Student: How can a binder grip a surface that mixes opposite charges, greasy side chains and exposed backbone? That is the problem at this site on an acyl-CoA thioesterase from Sphingobacteriales.

Target sequence: MNLKNFNFKTLIPIRFCDMDAFGHVNNALYLTYFEIARSSYWKEVVRWDWSKLSVVIGKAEVNYLVPLKYGDVLYAYVRTSRTGKSSFDLEYVLAVAKKDSEEIVATGKTVCIAYDHSIGKSVPIPDYQLAKMKDFEMLVT

Starting nanobody: QVQLVESGGGLVQPGRSLRLSCAASGYDLIINYMAWYRQAPGKQRELVASIYINGRTRYADSVKGRFTISRDNGKNTVYLQMNSLKPEDTAVYYCNVNLTDYWGQGTQVTVSS

Co-folded model of the target and the binder:
Amino acid sequence: MNLKNFNFKTLIPIRFCDMDAFGHVNNALYLTYFEIARSSYWKEVVRWDWSKLSVVIGKAEVNYLVPLKYGDVLYAYVRTSRTGKSSFDLEYVLAVAKKDSEEIVATGKTVCIAYDHSIGKSVPIPDYQLAKMKDFEMLVT
Amino acid sequence: QVQLVESGGGLVQPGRSLRLSCAASGYDLIINYMAWYRQAPGKQRELVASIYINGRTRYADSVKGRFTISRDNGKNTVYLQMNSLKPEDTAVYYCNVNLTDYWGQGTQVTVSS
Repeated sequence: MNLKNFNFKTLIPIRFCDMDAFGHVNNALYLTYFEIARSSYWKEVVRWDWSKLSVVIGKAEVNYLVPLKYGDVLYAYVRTSRTGKSSFDLEYVLAVAKKDSEEIVATGKTVCIAYDHSIGKSVPIPDYQLAKMKDFEMLVT
Repeated sequence: QVQLVESGGGLVQPGRSLRLSCAASGYDLIINYMAWYRQAPGKQRELVASIYINGRTRYADSVKGRFTISRDNGKNTVYLQMNSLKPEDTAVYYCNVNLTDYWGQGTQVTVSS
């Protein structure tokens, strides 16, 4: 996975309470780190309108490459890698800052589904929201 | 509070060059996207060029080969080198960060003989 393929990067705060008994971040919390990252991605650059539509996660995948520990400076990279009618995939890379580089420590993917709670069903991604995702990812050219 | 300060505009003759800059301050988040837009009187604001944190760039067809966008991530500053200026480049130029609705006052570029 090449970090240059990602247009969005954000800082992820590692908390002391995230550690397991061996001083490493609990594996389940990587999904929380993905959630923090995709929320920032949607808020900051895709501009999702939560008043009209929600998103549910249909599937999550994590590859654990290098353990995280307290004190690591952690960045998350997020991109929209696929769009369908009602679903879209987000890909994630977690990287730790080093002196002159970043070390990839985990990767992941979530299958996201546009969802309308008022009728309890998946719905098509709104055109304006799809356009914002595609434009940010340079998929419309 | 986010502030965007555009500078470097002016009155120039056709064929000359200008370099625009825009400094962003008060923005606590990583700036993943920086862009230049322009708006001529009576026209809609249009994207001129954009640059991502990873260095990828995009240009409007009307400026390809003449304009170059660049950024200094350490200073949260974006630049637009405008070469071979034409009268149709006359507009107020605005910068944007992360596709927000924050806008500065812009900087006027006027190209005429």

Tutor: It has to cover the greasy parts while offering polar groups a substitute for the water they lose. All structures here are computed, and each outcome comes from comparing predicted interfaces, not from measurement. Numbering runs sequentially along each chain, without an antibody scheme. Every round modifies the working design, meaning the best so far.

Student: What happens with Leu29Tyr and Ile30Tyr in CDR1, plus Arg56Lys in CDR2?

Tutor: Predicted affinity is far lower. Position 29 still rests on target Glu44. Binder Tyr30 adds a hydrogen bond to target Tyr75 but loses Thr10, while position 56 trades target Met138 for the Lys4 backbone. Lost packing may matter, but no swap can be blamed alone. The start remains the working design.

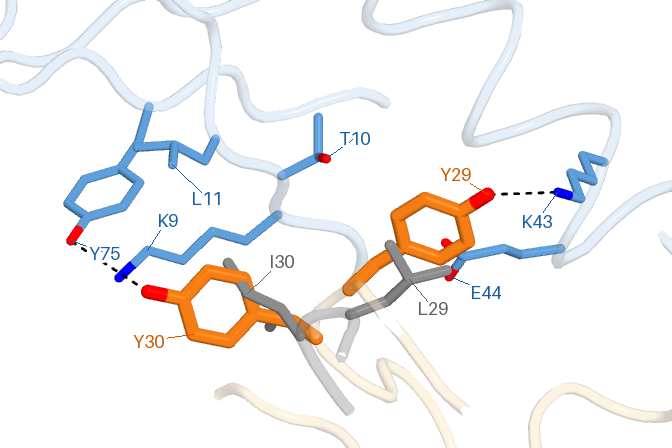
Ile30Tyr and Leu29Tyr near target Thr10, Glu44 and Tyr75, with old side chains gray, new ones orange and target residues blue. The close-ups each come from a single predicted structure, whose polar contacts are dashed; some don't hold up in repeat predictions, and the text doesn't count them.

Student: And Arg56Asp by itself?

Tutor: It scores far below the start. The short aspartate leaves target Met138 and only grazes Lys4, and binder Arg58 loses its salt bridge to target Asp135. A negative charge here may disturb that neighboring pair.

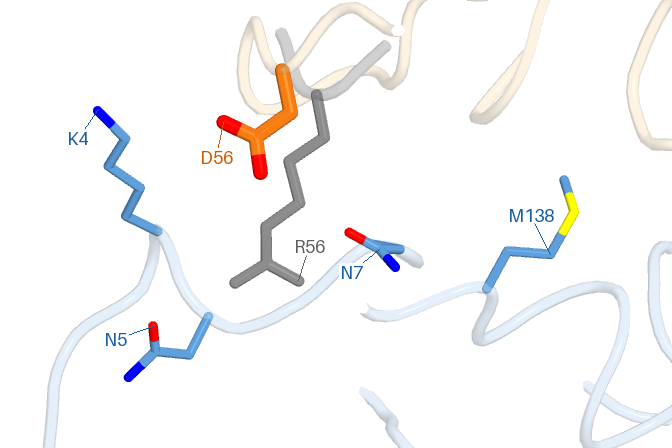
Arg56Asp beside target Lys4, Asn7 and Met138.

Student: What does Leu99Tyr do in CDR3?

Tutor: Predicted affinity is essentially unchanged. Tyrosine keeps the backbone hydrogen bond to target Arg47 and adds packing against Val45 and Phe136. Those extra contacts bring no evident benefit, so the swap is set aside.

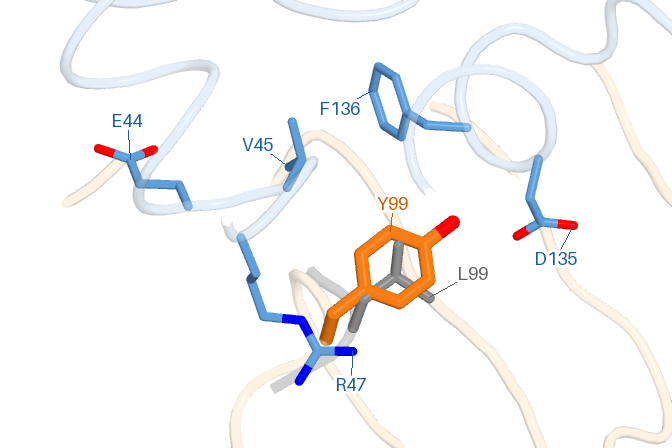
Leu99Tyr among target Val45, Arg47 and Phe136.

Student: Suppose Leu99Tyr comes with Arg56Asn and Asn98Arg.

Tutor: The predicted effect is positive, and this becomes the working design. Binder Arg98 forms a salt bridge with target Glu44, as binder Asp101 does with target Arg47. The tyrosine now hydrogen bonds to target Asp135 and the backbones of Lys132 and Phe136. Binder Asn56 retains target Met138 and bonds to Asn7. The swaps may cooperate, since the tyrosine alone makes no difference.

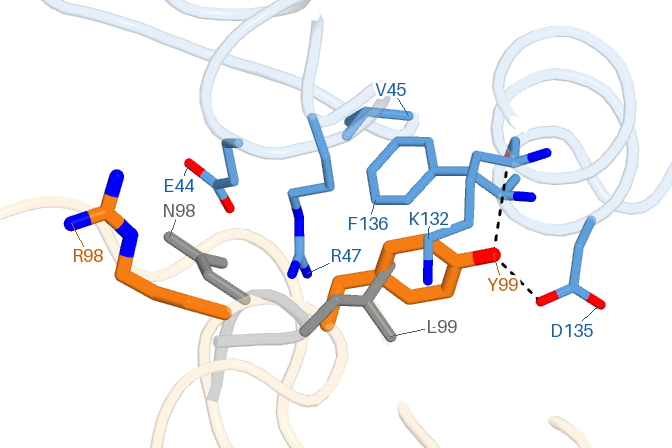
Leu99Tyr and Asn98Arg with target Glu44, Lys132, Asp135 and Phe136.

Student: How about Leu29Gly with Thr100Glu?

Tutor: The pair is expected to help, and both carry forward. Position 29 has no lasting target contact before or after. At 100, threonine only brushes target Arg47 and Lys132, whereas glutamate forms a salt bridge with that lysine. This plausibly outweighs some packing lost elsewhere, though glycine could also contribute through loop shape.

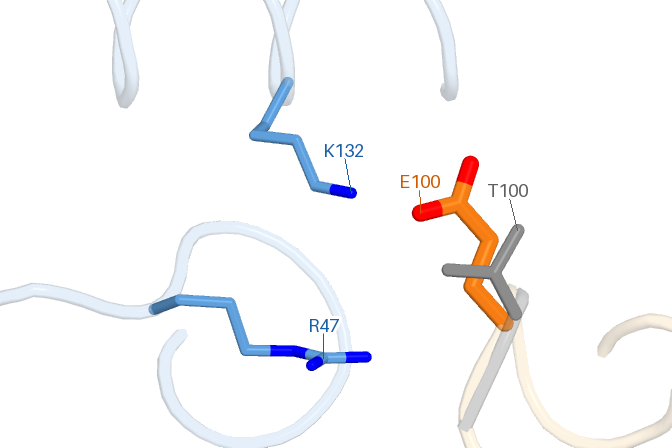
Thr100Glu near target Arg47 and Lys132.

Student: What if Arg98Asn, Tyr99Leu and Glu100Thr restore the original CDR3?

Tutor: That scores below the working design, which stays. The salt bridges to target Glu44 and Lys132 disappear, although the asparagine hydrogen bonds to Glu44. Leucine keeps only the backbone bond to target Arg47. The newer CDR3 residues therefore seem useful as a group.

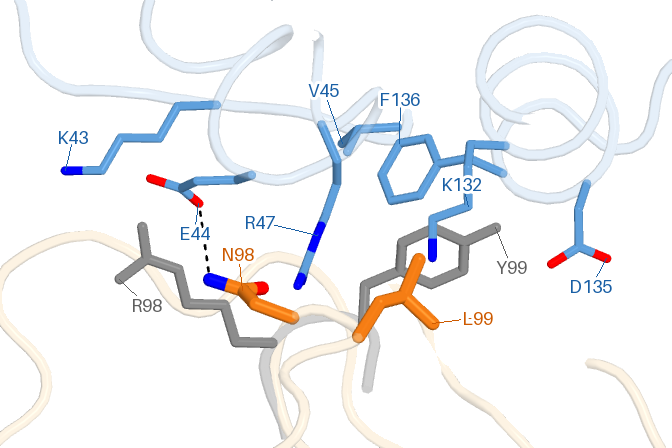
Tyr99Leu and Arg98Asn facing target Glu44, Arg47, Lys132 and Phe136.

Student: What comes of Asn32Asp in CDR1?

Tutor: The predicted effect is strongly negative. The asparagine lies against target Phe8 and Lys9 and hydrogen bonds to the Lys9 backbone. With aspartate, the nanobody cannot be placed reliably, so there are no new contacts to interpret. Aspartate has a similar shape, but it is charged and its side chain cannot donate a hydrogen bond, which may be what this backbone requires.

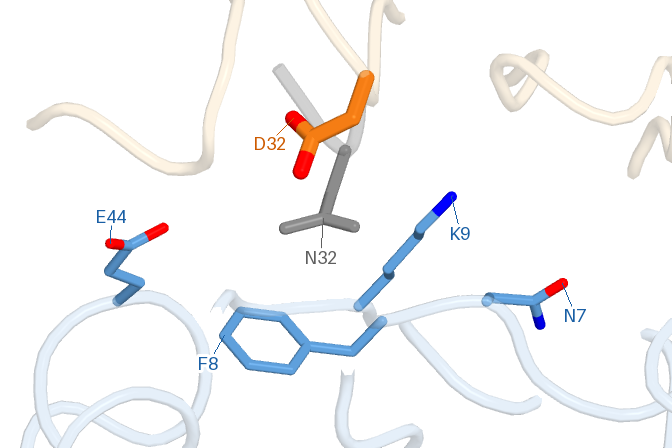
Asn32Asp next to target Phe8 and Lys9.

Student: And Asn32Trp together with Arg98Met and Tyr99Val?

Tutor: This round scores far below the working design. Tryptophan reaches target Val45, Phe136 and Glu44 but gives up the Lys9 backbone bond. Methionine and valine retain some contact around target Lys132 and Asp135, yet the salt bridges to Glu44, Lys132 and Asp135 all vanish. Added hydrophobic contact apparently cannot replace that polar network.

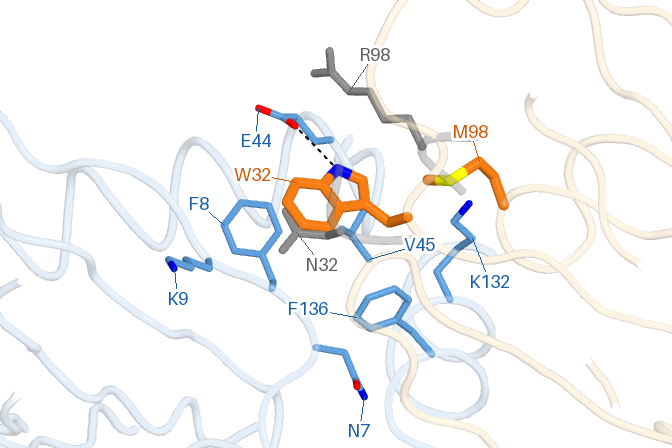
Asn32Trp and Arg98Met amid target Phe8, Lys9, Glu44 and Phe136.

Student: What about Tyr33Leu, also in CDR1?

Tutor: Predicted affinity is higher, so leucine joins the working design. The tyrosine leans on target Phe136, while leucine has no persistent partner. Elsewhere, binder Ile53 regains target Lys9. Binder Arg98 exchanges its salt bridge to target Glu44 for a backbone bond to Arg47, close to that residue's positive charge, and binder Tyr99 lets go of target Val45 and Arg47. These mixed changes do not explain the gain.

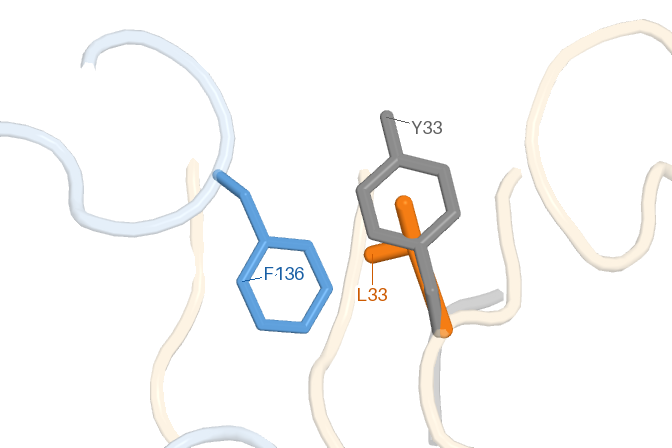
Tyr33Leu beside target Phe136.

Student: How do Tyr27Lys and Ile30Val fare?

Tutor: They are expected to hurt, and neither is kept. Position 27 goes from skimming target Glu44 to no stable contact. Valine, a carbon shorter than isoleucine, holds target Lys9 and Tyr75 but misses Thr10. That gap may be the cost, even though binder Arg98 recovers its salt bridge.

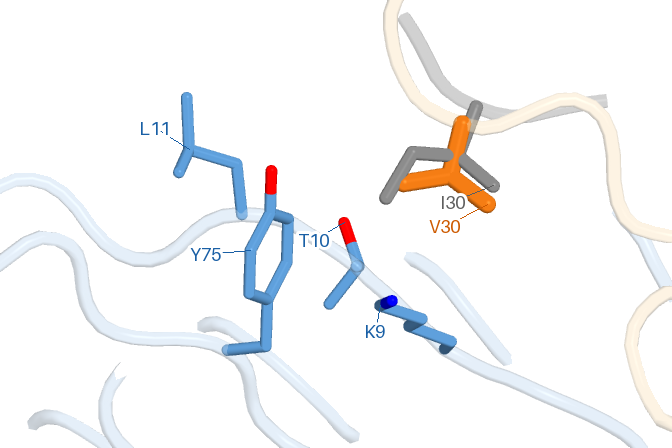
Ile30Val against target Lys9, Thr10 and Tyr75.

Student: What does reverting with Asn56Arg do?

Tutor: It scores about level with the working design, so asparagine stays. Both residues bond to target Asn7 and cover Met138. Arginine lacks the bond to the target's Lys4 backbone, which suggests that bond is dispensable.

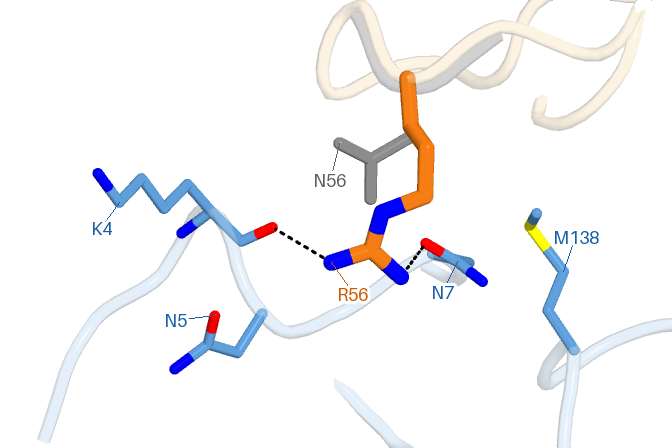
Asn56Arg with target Lys4, Asn7 and Met138.

Student: And Arg98Trp paired with Tyr99Leu?

Tutor: Predicted affinity is much lower. Tryptophan still engages target Glu44 and Arg47, but leucine loses the tyrosine's hydrogen bond to target Asp135 and its packing on Phe136. That points toward position 99, although tryptophan's bulk may share the blame.

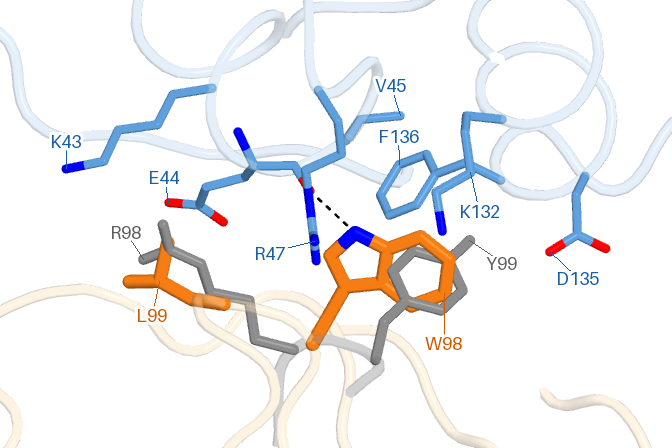
Arg98Trp and Tyr99Leu near target Glu44, Arg47, Asp135 and Phe136.

Student: What follows from Tyr52Ser, Asn56Trp and Tyr99Asp?

Tutor: The predicted effect is large and negative. Binder Tyr52 spans target Asn7, Phe136 and Met138, whereas serine reaches only Asn7. Tryptophan keeps just the bond to the target's Lys4 backbone. Aspartate pairs with target Lys132 but abandons Asp135 and Phe136. Uncovering the hydrophobic patch probably costs more than the new salt bridge returns.

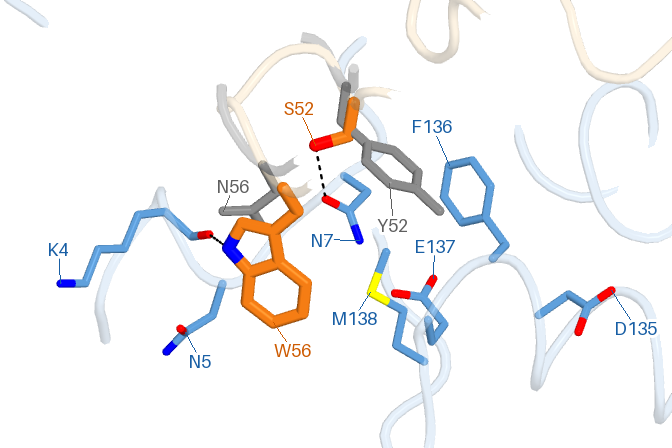
Asn56Trp and Tyr52Ser around target Lys4, Asn7, Phe136 and Met138.

Student: How does a round of Asn56Arg, Arg58Lys and Arg98Asn turn out?

Tutor: It scores below the working design. Lysine preserves the bonds to target Asp135 but loses Met138. Binder Asn98 bonds to target Glu44 instead of Arg47, and binder Asp101 loses its salt bridge to that arginine. Since Asn56Arg alone is neutral, the other swaps are the likelier causes.

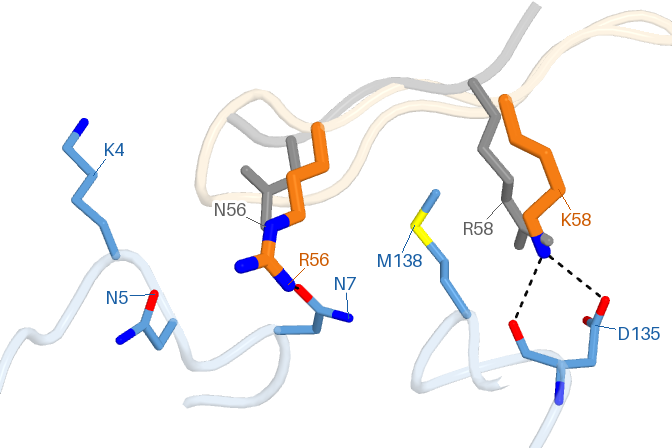
Asn56Arg and Arg58Lys alongside target Asn7, Asp135 and Met138.

Student: What about Tyr52Thr with Tyr99Ser?

Tutor: These are expected to hurt, and both are dropped. Threonine touches target Asn7 and Leu139, while serine hardly reaches the target. Both positions lose target Phe136, and binder Arg58 loses its salt bridge. A hydroxyl on a short side chain seems a poor substitute for tyrosine's reach and flat ring.

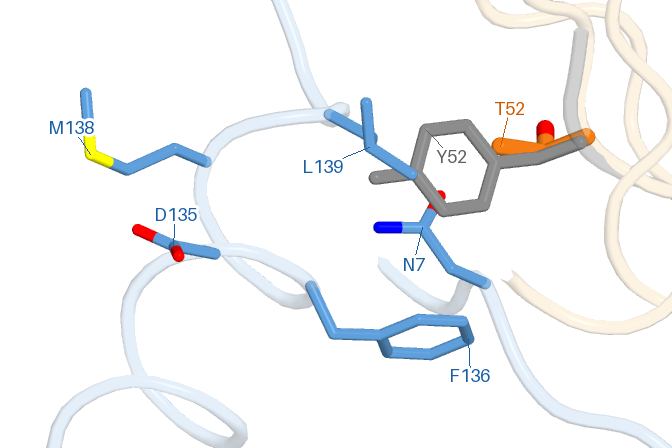
Tyr52Thr among target Asn7, Phe136, Met138 and Leu139.

Student: And Asn32Ile alone?

Tutor: Predicted affinity is far lower, and no dependable binding arrangement emerges. Isoleucine's branched, nonpolar side chain cannot reproduce asparagine's hydrogen bond to the target's Lys9 backbone. That fits a need for a small, neutral, polar residue here.

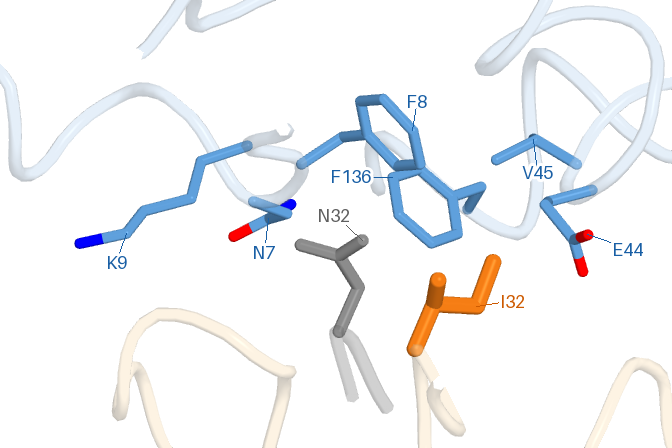
Asn32Ile near target Phe8, Lys9 and Val45.

Student: What happens with Asn32His, Tyr52Leu and Arg98Ile?

Tutor: The combination scores far below the working design. The outgoing residues contact target Lys9, Phe136 and Glu44, respectively, but the new complex is too uncertain to read. Position 32 is a reasonable suspect given its single swaps, though this round does not isolate it.

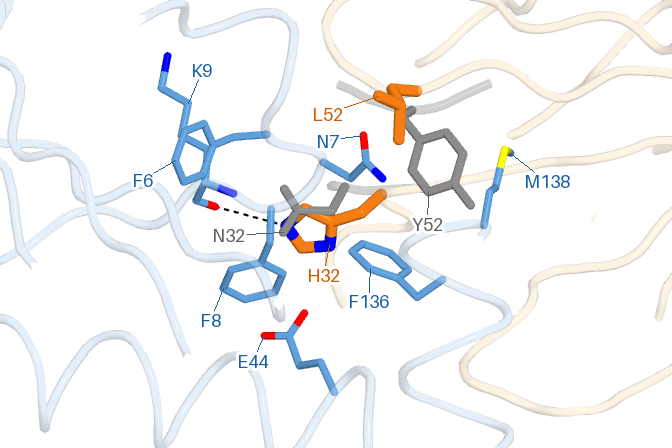
Asn32His and Tyr52Leu with target Phe8, Lys9, Phe136 and Met138.

Student: Which design is best overall?

Tutor: The one carrying Leu29Gly, Tyr33Leu, Arg56Asn, Asn98Arg, Leu99Tyr and Thr100Glu. Its predicted affinity is far higher than the start's, and its interface is modelled with confidence.

Final sequence: QVQLVESGGGLVQPGRSLRLSCAASGYDGIINLMAWYRQAPGKQRELVASIYINGNTRYADSVKGRFTISRDNGKNTVYLQMNSLKPEDTAVYYCNVRYEDYWGQGTQVTVSS

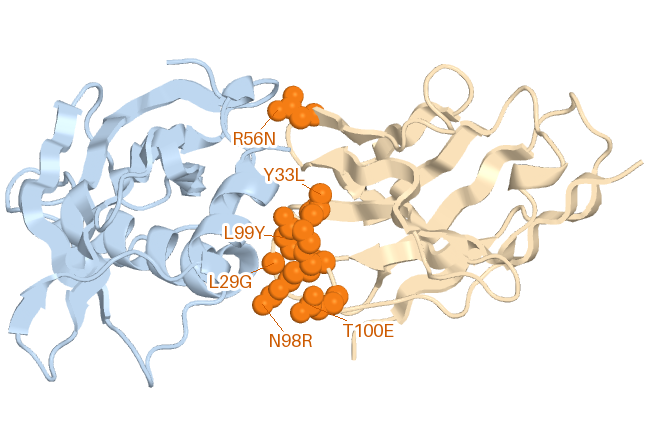
The whole final complex, with the target pale blue, the binder pale orange and side chains that differ from the start as orange spheres.

Student: So what does this target want from a binder?

Tutor: The predictions favor small amides along the target's exposed backbone: binder Asn32 at target Lys9, and binder Asn54 at target Lys4 and Phe6. Single swaps support Asn32, while Asn54 is never varied. They also favor binder Tyr52 and Tyr99 around target Phe136, where each combines ring packing with hydrogen bonding, and binder Ile30 reaching target Thr10.

Among charged residues, the preferred arrangement puts binder Arg58 at target Asp135, binder Arg98 against target Glu44, and binder Asp101 at target Arg47. The case for these, the tyrosines and the isoleucine rests mostly on contacts and combined swaps. Binder position 33 prefers leucine to tyrosine for unclear reasons, and 56 accepts asparagine or arginine.

The predictions argue against aspartate at 56, replacing Asn32, or shrinking the tyrosines at 52 and 99, even when the replacement offers a new contact of its own.